# Side-chain swaps in a minibinder for glucosamine 6-phosphate N-acetyltransferase

The target was glucosamine 6-phosphate N-acetyltransferase from *Blepharisma stoltei*.

Target sequence: MESLIQSRSTEGFIIRRLEIGDYNKGFCELLSNLTVVGNLTEETFQGIFNRINSKPNEYFIIVFEDRVSEKLLAHGTLLVEEKFIHAGGKVGHIEDIVVAKGCQGRGLGKQLVTLLIDLSKELGCYKVILDCKEELKGFYESCGMEQRSIEMAKYHNS

Starting binder sequence: MDEEFRKQIIKQVKKIKEALKNKDKEALDDAFYIMYMWLDDVPLGEDAKIFWEKGDELWDAARNGASFDDLMELFEEILKKNPSIAKAI

Every structure and outcome described here was computed, and none was measured.

## Design 1: W52A and R63K

Both swaps lay in the binder's third helix. Trp52 had rested against target Gly102 and Gln104, hydrogen bonding to the latter. Binder Arg63 had hydrogen bonded to target Ser32 and Asn33 while leaning on the similarly charged Lys101.

The modelled interaction got stronger, and this design became the running best. Ala52 had no lasting contact, while Lys63 kept the hydrogen bonds and stayed near target Lys101 without packing against it. Smaller side chains may have eased the fit, though neither swap was tested alone.

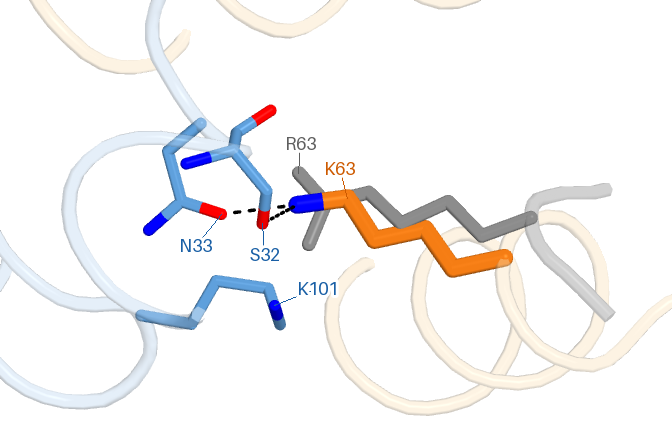
R63K beside target Ser32, Asn33 and Lys101, with the old side chain in gray, the new one in orange and target residues in blue. In every panel, a dashed line is a polar contact in that particular model; a bond that most other predictions lack is treated as absent in the text.

## Design 2: L39N and D56S

Leu39, in the binder's second helix, had touched target Gln104 and shared a backbone hydrogen bond with Gly105. Binder Asp56, in the third helix, had lain against target Lys101 and hydrogen bonded to the Gly102 backbone.

The design was predicted to bind far more weakly, and both swaps were dropped. Asn39 preserved the leucine's contacts, whereas Ser56 hydrogen bonded to target Lys101 and lost Gly102. Removing a negative charge beside that lysine may have hurt, but the asparagine could also have contributed.

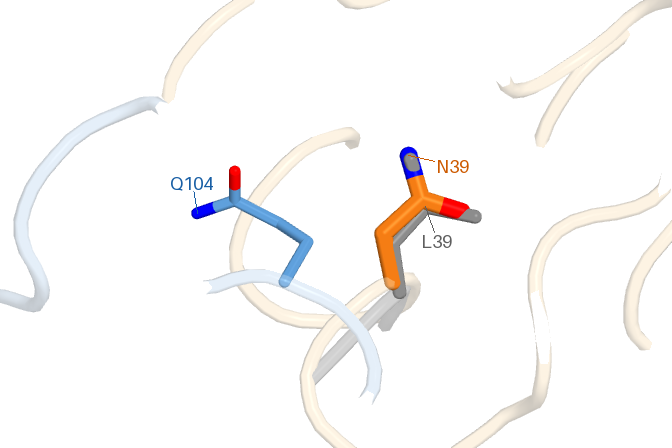
L39N beside target Gln104.

## Design 3: I34L

Ile34, in the binder's second helix, had nestled against target Lys133, Glu135 and Leu136. Swapping it for leucine was expected to reduce affinity, so isoleucine stayed.

Leu34 reached the same residues, but contacts shifted elsewhere: target Phe139, for example, lost binder Trp38 and gained binder Asp40. Isoleucine branches closer to the backbone than leucine does, and that shape may have suited this patch better.

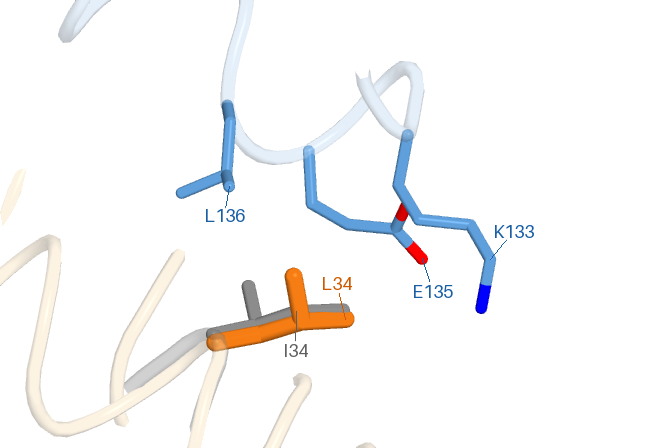
I34L among target Lys133, Glu135 and Leu136.

## Design 4: Y36N

This swap put a small amide in place of Tyr36, which had reached from the binder's second helix to target Gln104. The predicted effect was positive, and Y36N joined the running best.

Asn36 hydrogen bonded to the backbone of target Val99, while binder Leu44 and Ala52 settled against target Gln104. The new bond and closer fit plausibly outweighed the losses, which included the links from binder Asp40 and Asp41 to target Lys110.

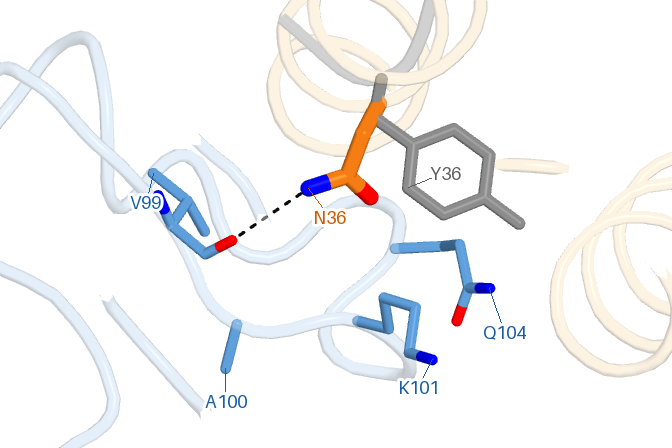
Y36N with target Val99, Ala100, Lys101 and Gln104.

## Design 5: L39F

Binder Leu39, which by now met the target only through a backbone hydrogen bond to Gly105, was swapped for phenylalanine. Predicted affinity was essentially unchanged, and the running best kept leucine.

Phe39 made the same bond, and its ring found no steady partner. A bond between backbones does not directly involve the side chain, which probably explained the tolerance.

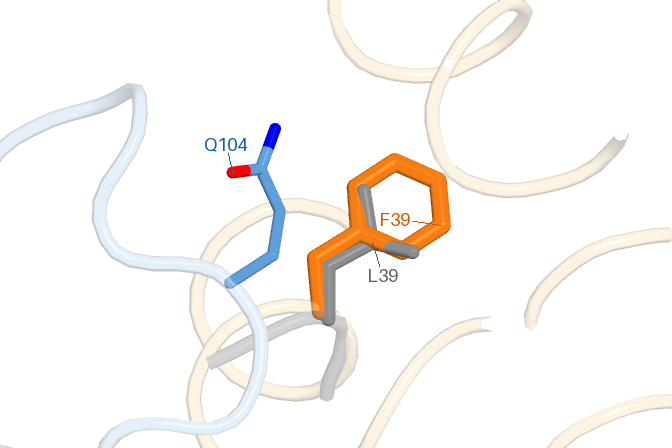
L39F near target Gln104.

## Design 6: Q12R and I34D

Gln12, in the binder's first helix, had only grazed target Glu135, while binder Ile34 had packed against target Lys133, Glu135 and Leu136. With both swapped, the modelled interaction got weaker, and neither was kept.

Arg12 remained marginal, Asp34 touched only target Glu135, and binder Lys11 lost its salt bridge to that glutamate. Replacing hydrophobic packing with an acid beside another acid was a likely cost, although the effects of the two swaps could not be separated.

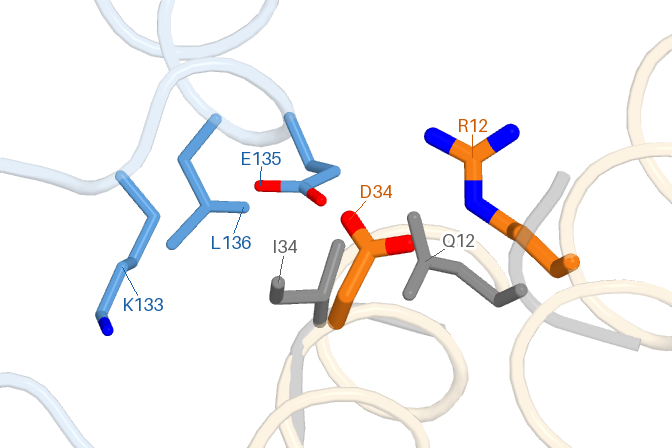
I34D and Q12R with target Lys133, Glu135 and Leu136.

## Design 7: F5Y

This swap added a hydroxyl to Phe5, a residue in the binder's first helix with no consistent target contact. The design was predicted to bind more weakly and was set aside. Tyr5 did not engage the target either, so the contacts offered no explanation.

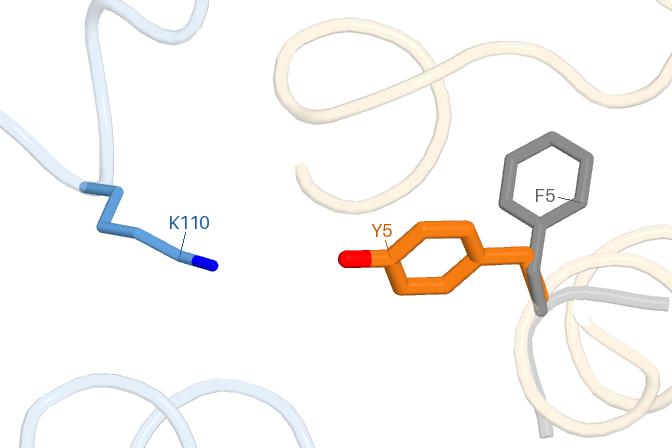
F5Y, with target Lys110 drawn.

## Design 8: E4N and D40Y

Glu4, in the binder's first helix, had just brushed target Gly138. Binder Asp40, in the second helix, had packed against target Val99, Gly107 and Leu108 and hydrogen bonded along the backbone from Gly105 to Gly109.

Together the swaps were expected to reduce affinity, and both were discarded. Asn4 had no stable contact, and Tyr40 lost the whole network, touching target Gln104 instead. Backbone NH groups in glycine-rich loops often cradle a small anion, a role tyrosine fills poorly. That was a plausible cause, though E4N may have shared in the loss.

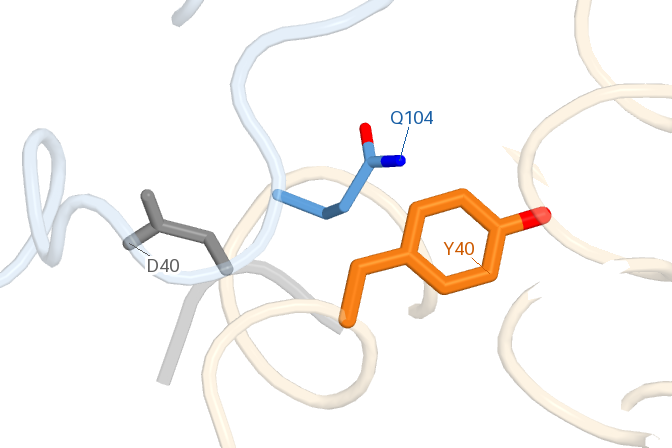
D40Y near target Gln104, with the old binder laid onto the new pose.

## Design 9: D56T

Binder Asp56 had lain against target Lys101 and hydrogen bonded to Gln104 and the Gly102 backbone. The predicted effect of threonine here was negative, so aspartate remained.

Thr56 kept the packing but lost those hydrogen bonds. A neutral, branched side chain probably could not reproduce the charge and geometry of aspartate.

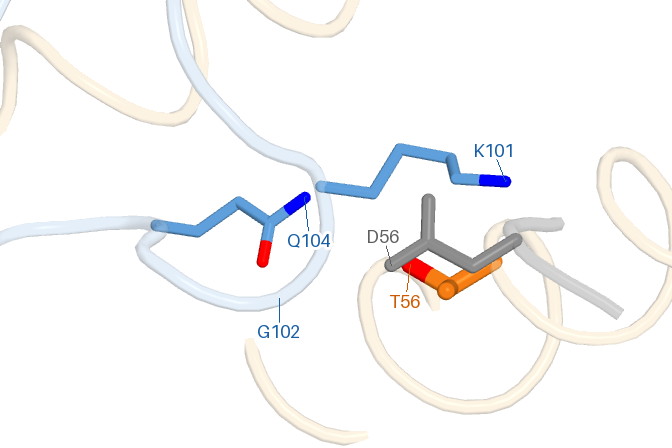
D56T with target Lys101, Gly102 and Gln104.

## Design 10: D41A

Asp41, in the binder's second helix, had touched target Phe139, and its salt bridge to target Lys110 had been absent since design 4. With alanine there, the binder was predicted to bind more tightly and became the running best.

Ala41 still touched target Phe139, and binder Asp40 gained a hydrogen bond to the backbone of target Gly107. A methyl group probably suited the aromatic surface better than an unpaired charge, which is costly to withdraw from water.

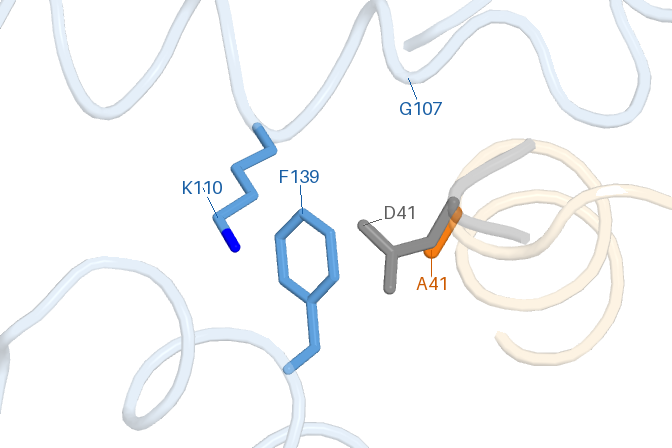
D41A with target Gly107, Lys110 and Phe139.

## Design 11: P43G

Pro43, in the loop after the binder's second helix, had made only glancing contact with target Gly105. Glycine in its place weakened the modelled interaction and was not adopted.

Gly43 made the same faint contact, leaving the result unexplained at the interface. Losing proline's rigidity may have loosened the loop.

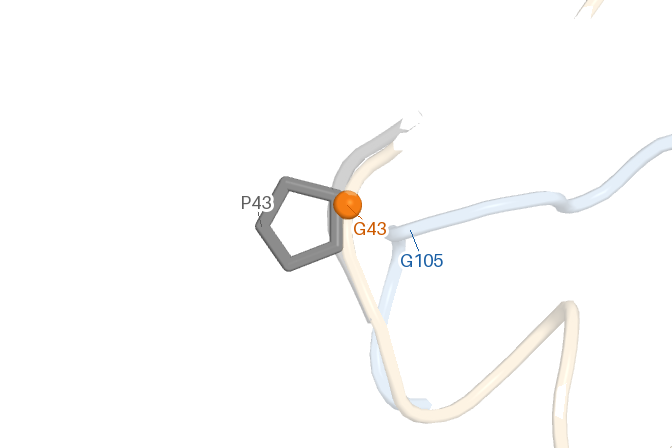
P43G near target Gly105.

## Design 12: K11L

Lys11, in the binder's first helix, had packed against target Glu135 and formed a salt bridge with it. The predicted effect of a swap to leucine was neutral, and the running best stood.

Leu11 retained the packing without the salt bridge. That charge pair may have added little, perhaps because binder Lys15 also paired with the same glutamate.

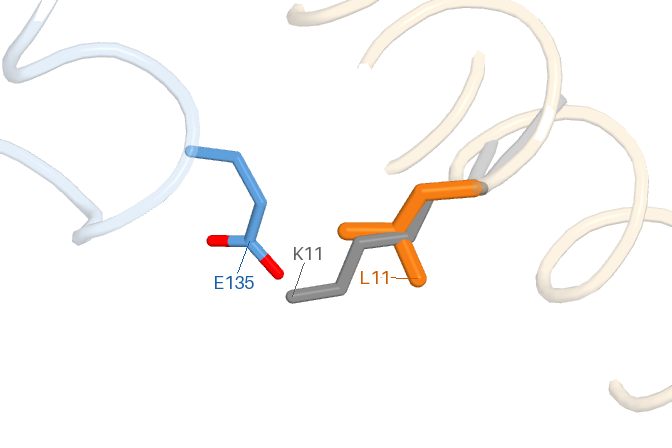
K11L beside target Glu135.

## Design 13: G45V

Binder Gly45, a loop residue with no regular target partner, was swapped for valine. This was expected to reduce affinity, so glycine was retained.

Val45 found no partner either, and binder Asp56 lost its hydrogen bond to target Gly102. Glycine permits backbone angles that valine resists, so the cost may have come through the loop's shape.

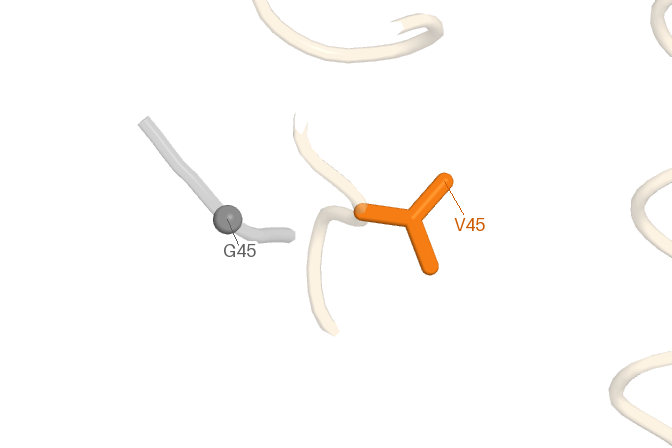
G45V, with no target residue close enough to draw.

## Design 14: E4V

Valine replaced binder Glu4, which had no persistent target contact in the running best. The predicted effect was negative, and the swap was dropped.

Val4 also lacked a steady partner, so direct contacts did not account for the result. Glutamate near the start of a helix often stabilizes it, and that benefit may have been lost.

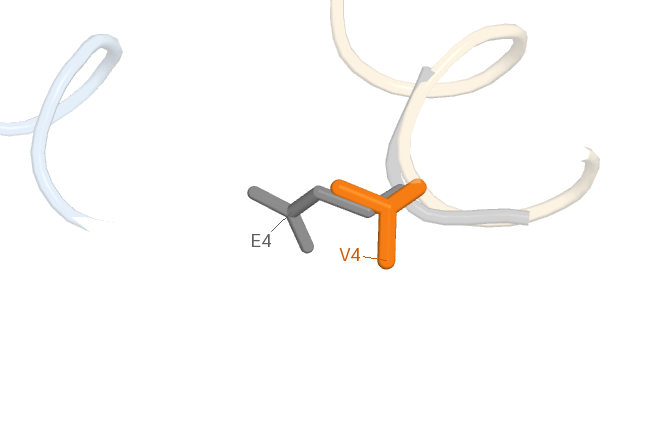
E4V, with no target residue near enough to show.

## Design 15: L39F

Phenylalanine again replaced binder Leu39, whose backbone had bonded to target Gly105, this time with D41A present. The modelled interaction stayed about as strong, and leucine was kept.

The backbone bond survived, while other contacts shifted: binder Met37, for instance, traded target Ile97 for Val99. As in design 5, the larger side chain appeared to offer no net advantage.

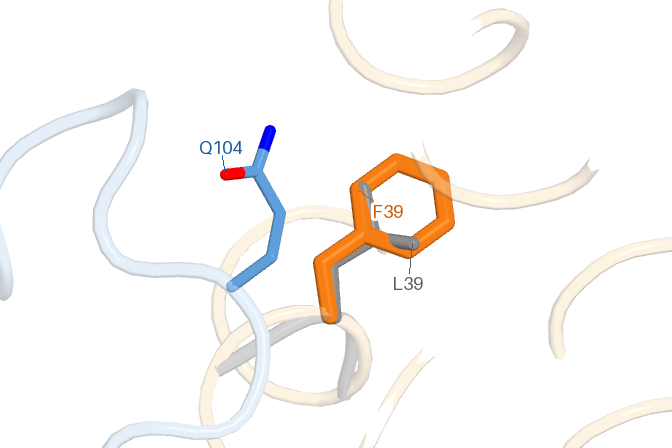
L39F beside target Gln104.

## Design 16: Q12E

Binder Gln12, at the edge of contact with target Glu135, was swapped for glutamate. The resulting design was predicted to bind more weakly and was not carried forward.

Glu12 placed a negative charge close to that target glutamate. Because glutamine and glutamate are nearly the same shape, repulsion was the likeliest reason.

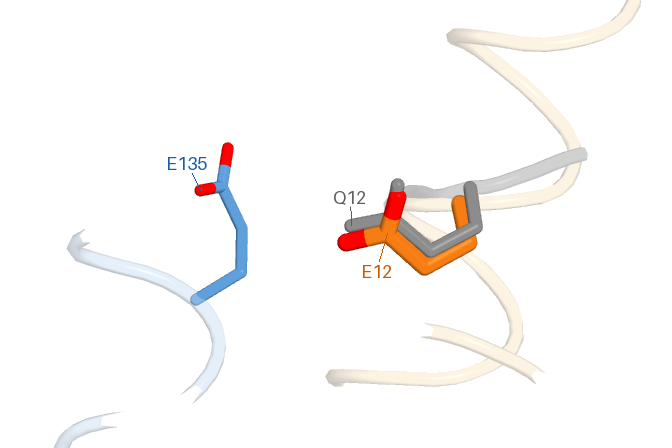
Q12E beside target Glu135.

## Design 17: D56E

This swap lengthened binder Asp56, which had touched target Lys101 and hydrogen bonded to the Gly102 backbone. The modelled interaction got weaker, leaving the running best unchanged.

Glu56 kept those contacts and added a hydrogen bond to target Gln104, so the contacts alone did not explain the loss. Taken with the serine and threonine designs, this suggested that the site preferred a carboxylate on a short side chain.

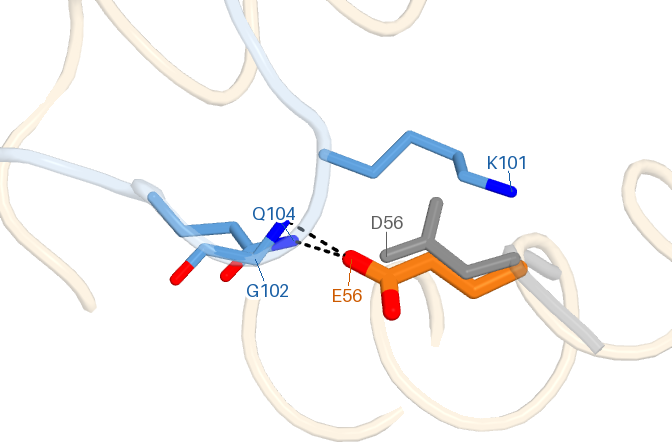
D56E with target Lys101, Gly102 and Gln104.

## Design 18: K49P

Lys49, in the binder's third helix, had made no sustained contact with the target. Swapping it for proline was expected to reduce affinity, and lysine stayed.

Pro49 made none either, although binder Leu39 gained contact with target Gln104. Proline lacks a backbone NH and restricts the chain, so it may have disturbed the helix.

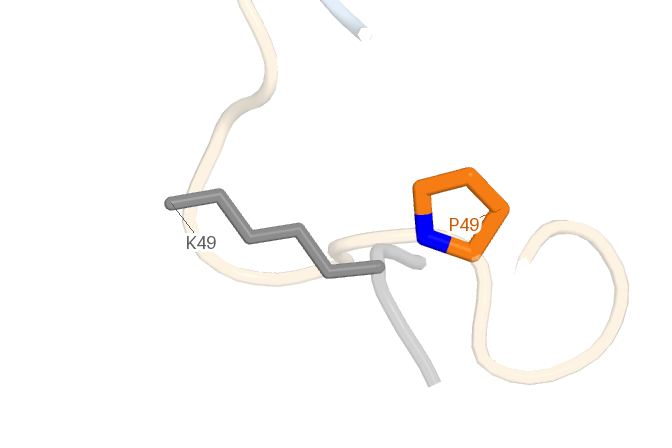
K49P, with the old binder laid onto the new pose and no target residue close enough to draw.

## What the predictions favored

The best overall was design 10, which carried Y36N, D41A, W52A and R63K. It was predicted to bind far more tightly than the starting binder, and its interface was modelled with confidence.

Final binder sequence: MDEEFRKQIIKQVKKIKEALKNKDKEALDDAFYIMNMWLDAVPLGEDAKIFAEKGDELWDAAKNGASFDDLMELFEEILKKNPSIAKAI

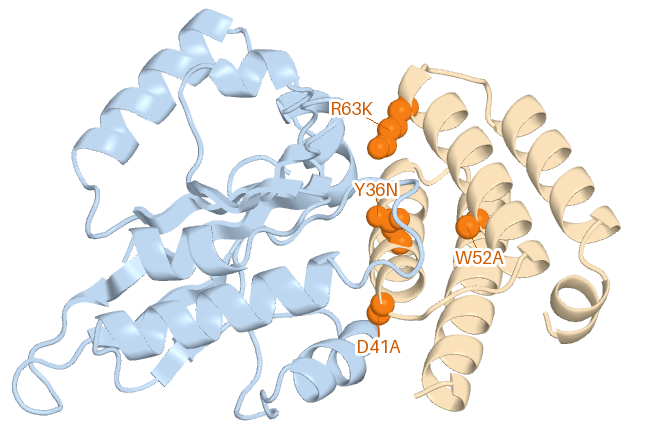
The whole final complex, with the target in pale blue, the binder in pale orange and side chains that differ from the start as orange spheres.

The binder's second helix carried the core of the interface. There the predictions favored Asp40 against the backbone of target Gly105 to Gly109, a small hydrogen-bonding residue at binder position 36, isoleucine at 34 and a small nonpolar residue at 41. Binder position 39 bonded through its backbone and accepted leucine or phenylalanine. Binder Tyr33, Met37 and Trp38 supplied hydrophobic packing but were never varied.

On the binder's third helix, the predictions favored aspartate at 56 and the pairing of Ala52 with Lys63. Binder Lys11 and Lys15 complemented target Glu135, though the Lys11 charge was dispensable, while binder Asp30 and Asp60 paired with target Lys133 and Lys101, respectively.

The predictions argued against acids beside target Glu135, an unpaired charge against target Phe139 and, less certainly, bulk at binder position 40. They also favored leaving binder Glu4, Phe5, Pro43, Gly45 and Lys49 alone, even though these residues had little or no contact with the target.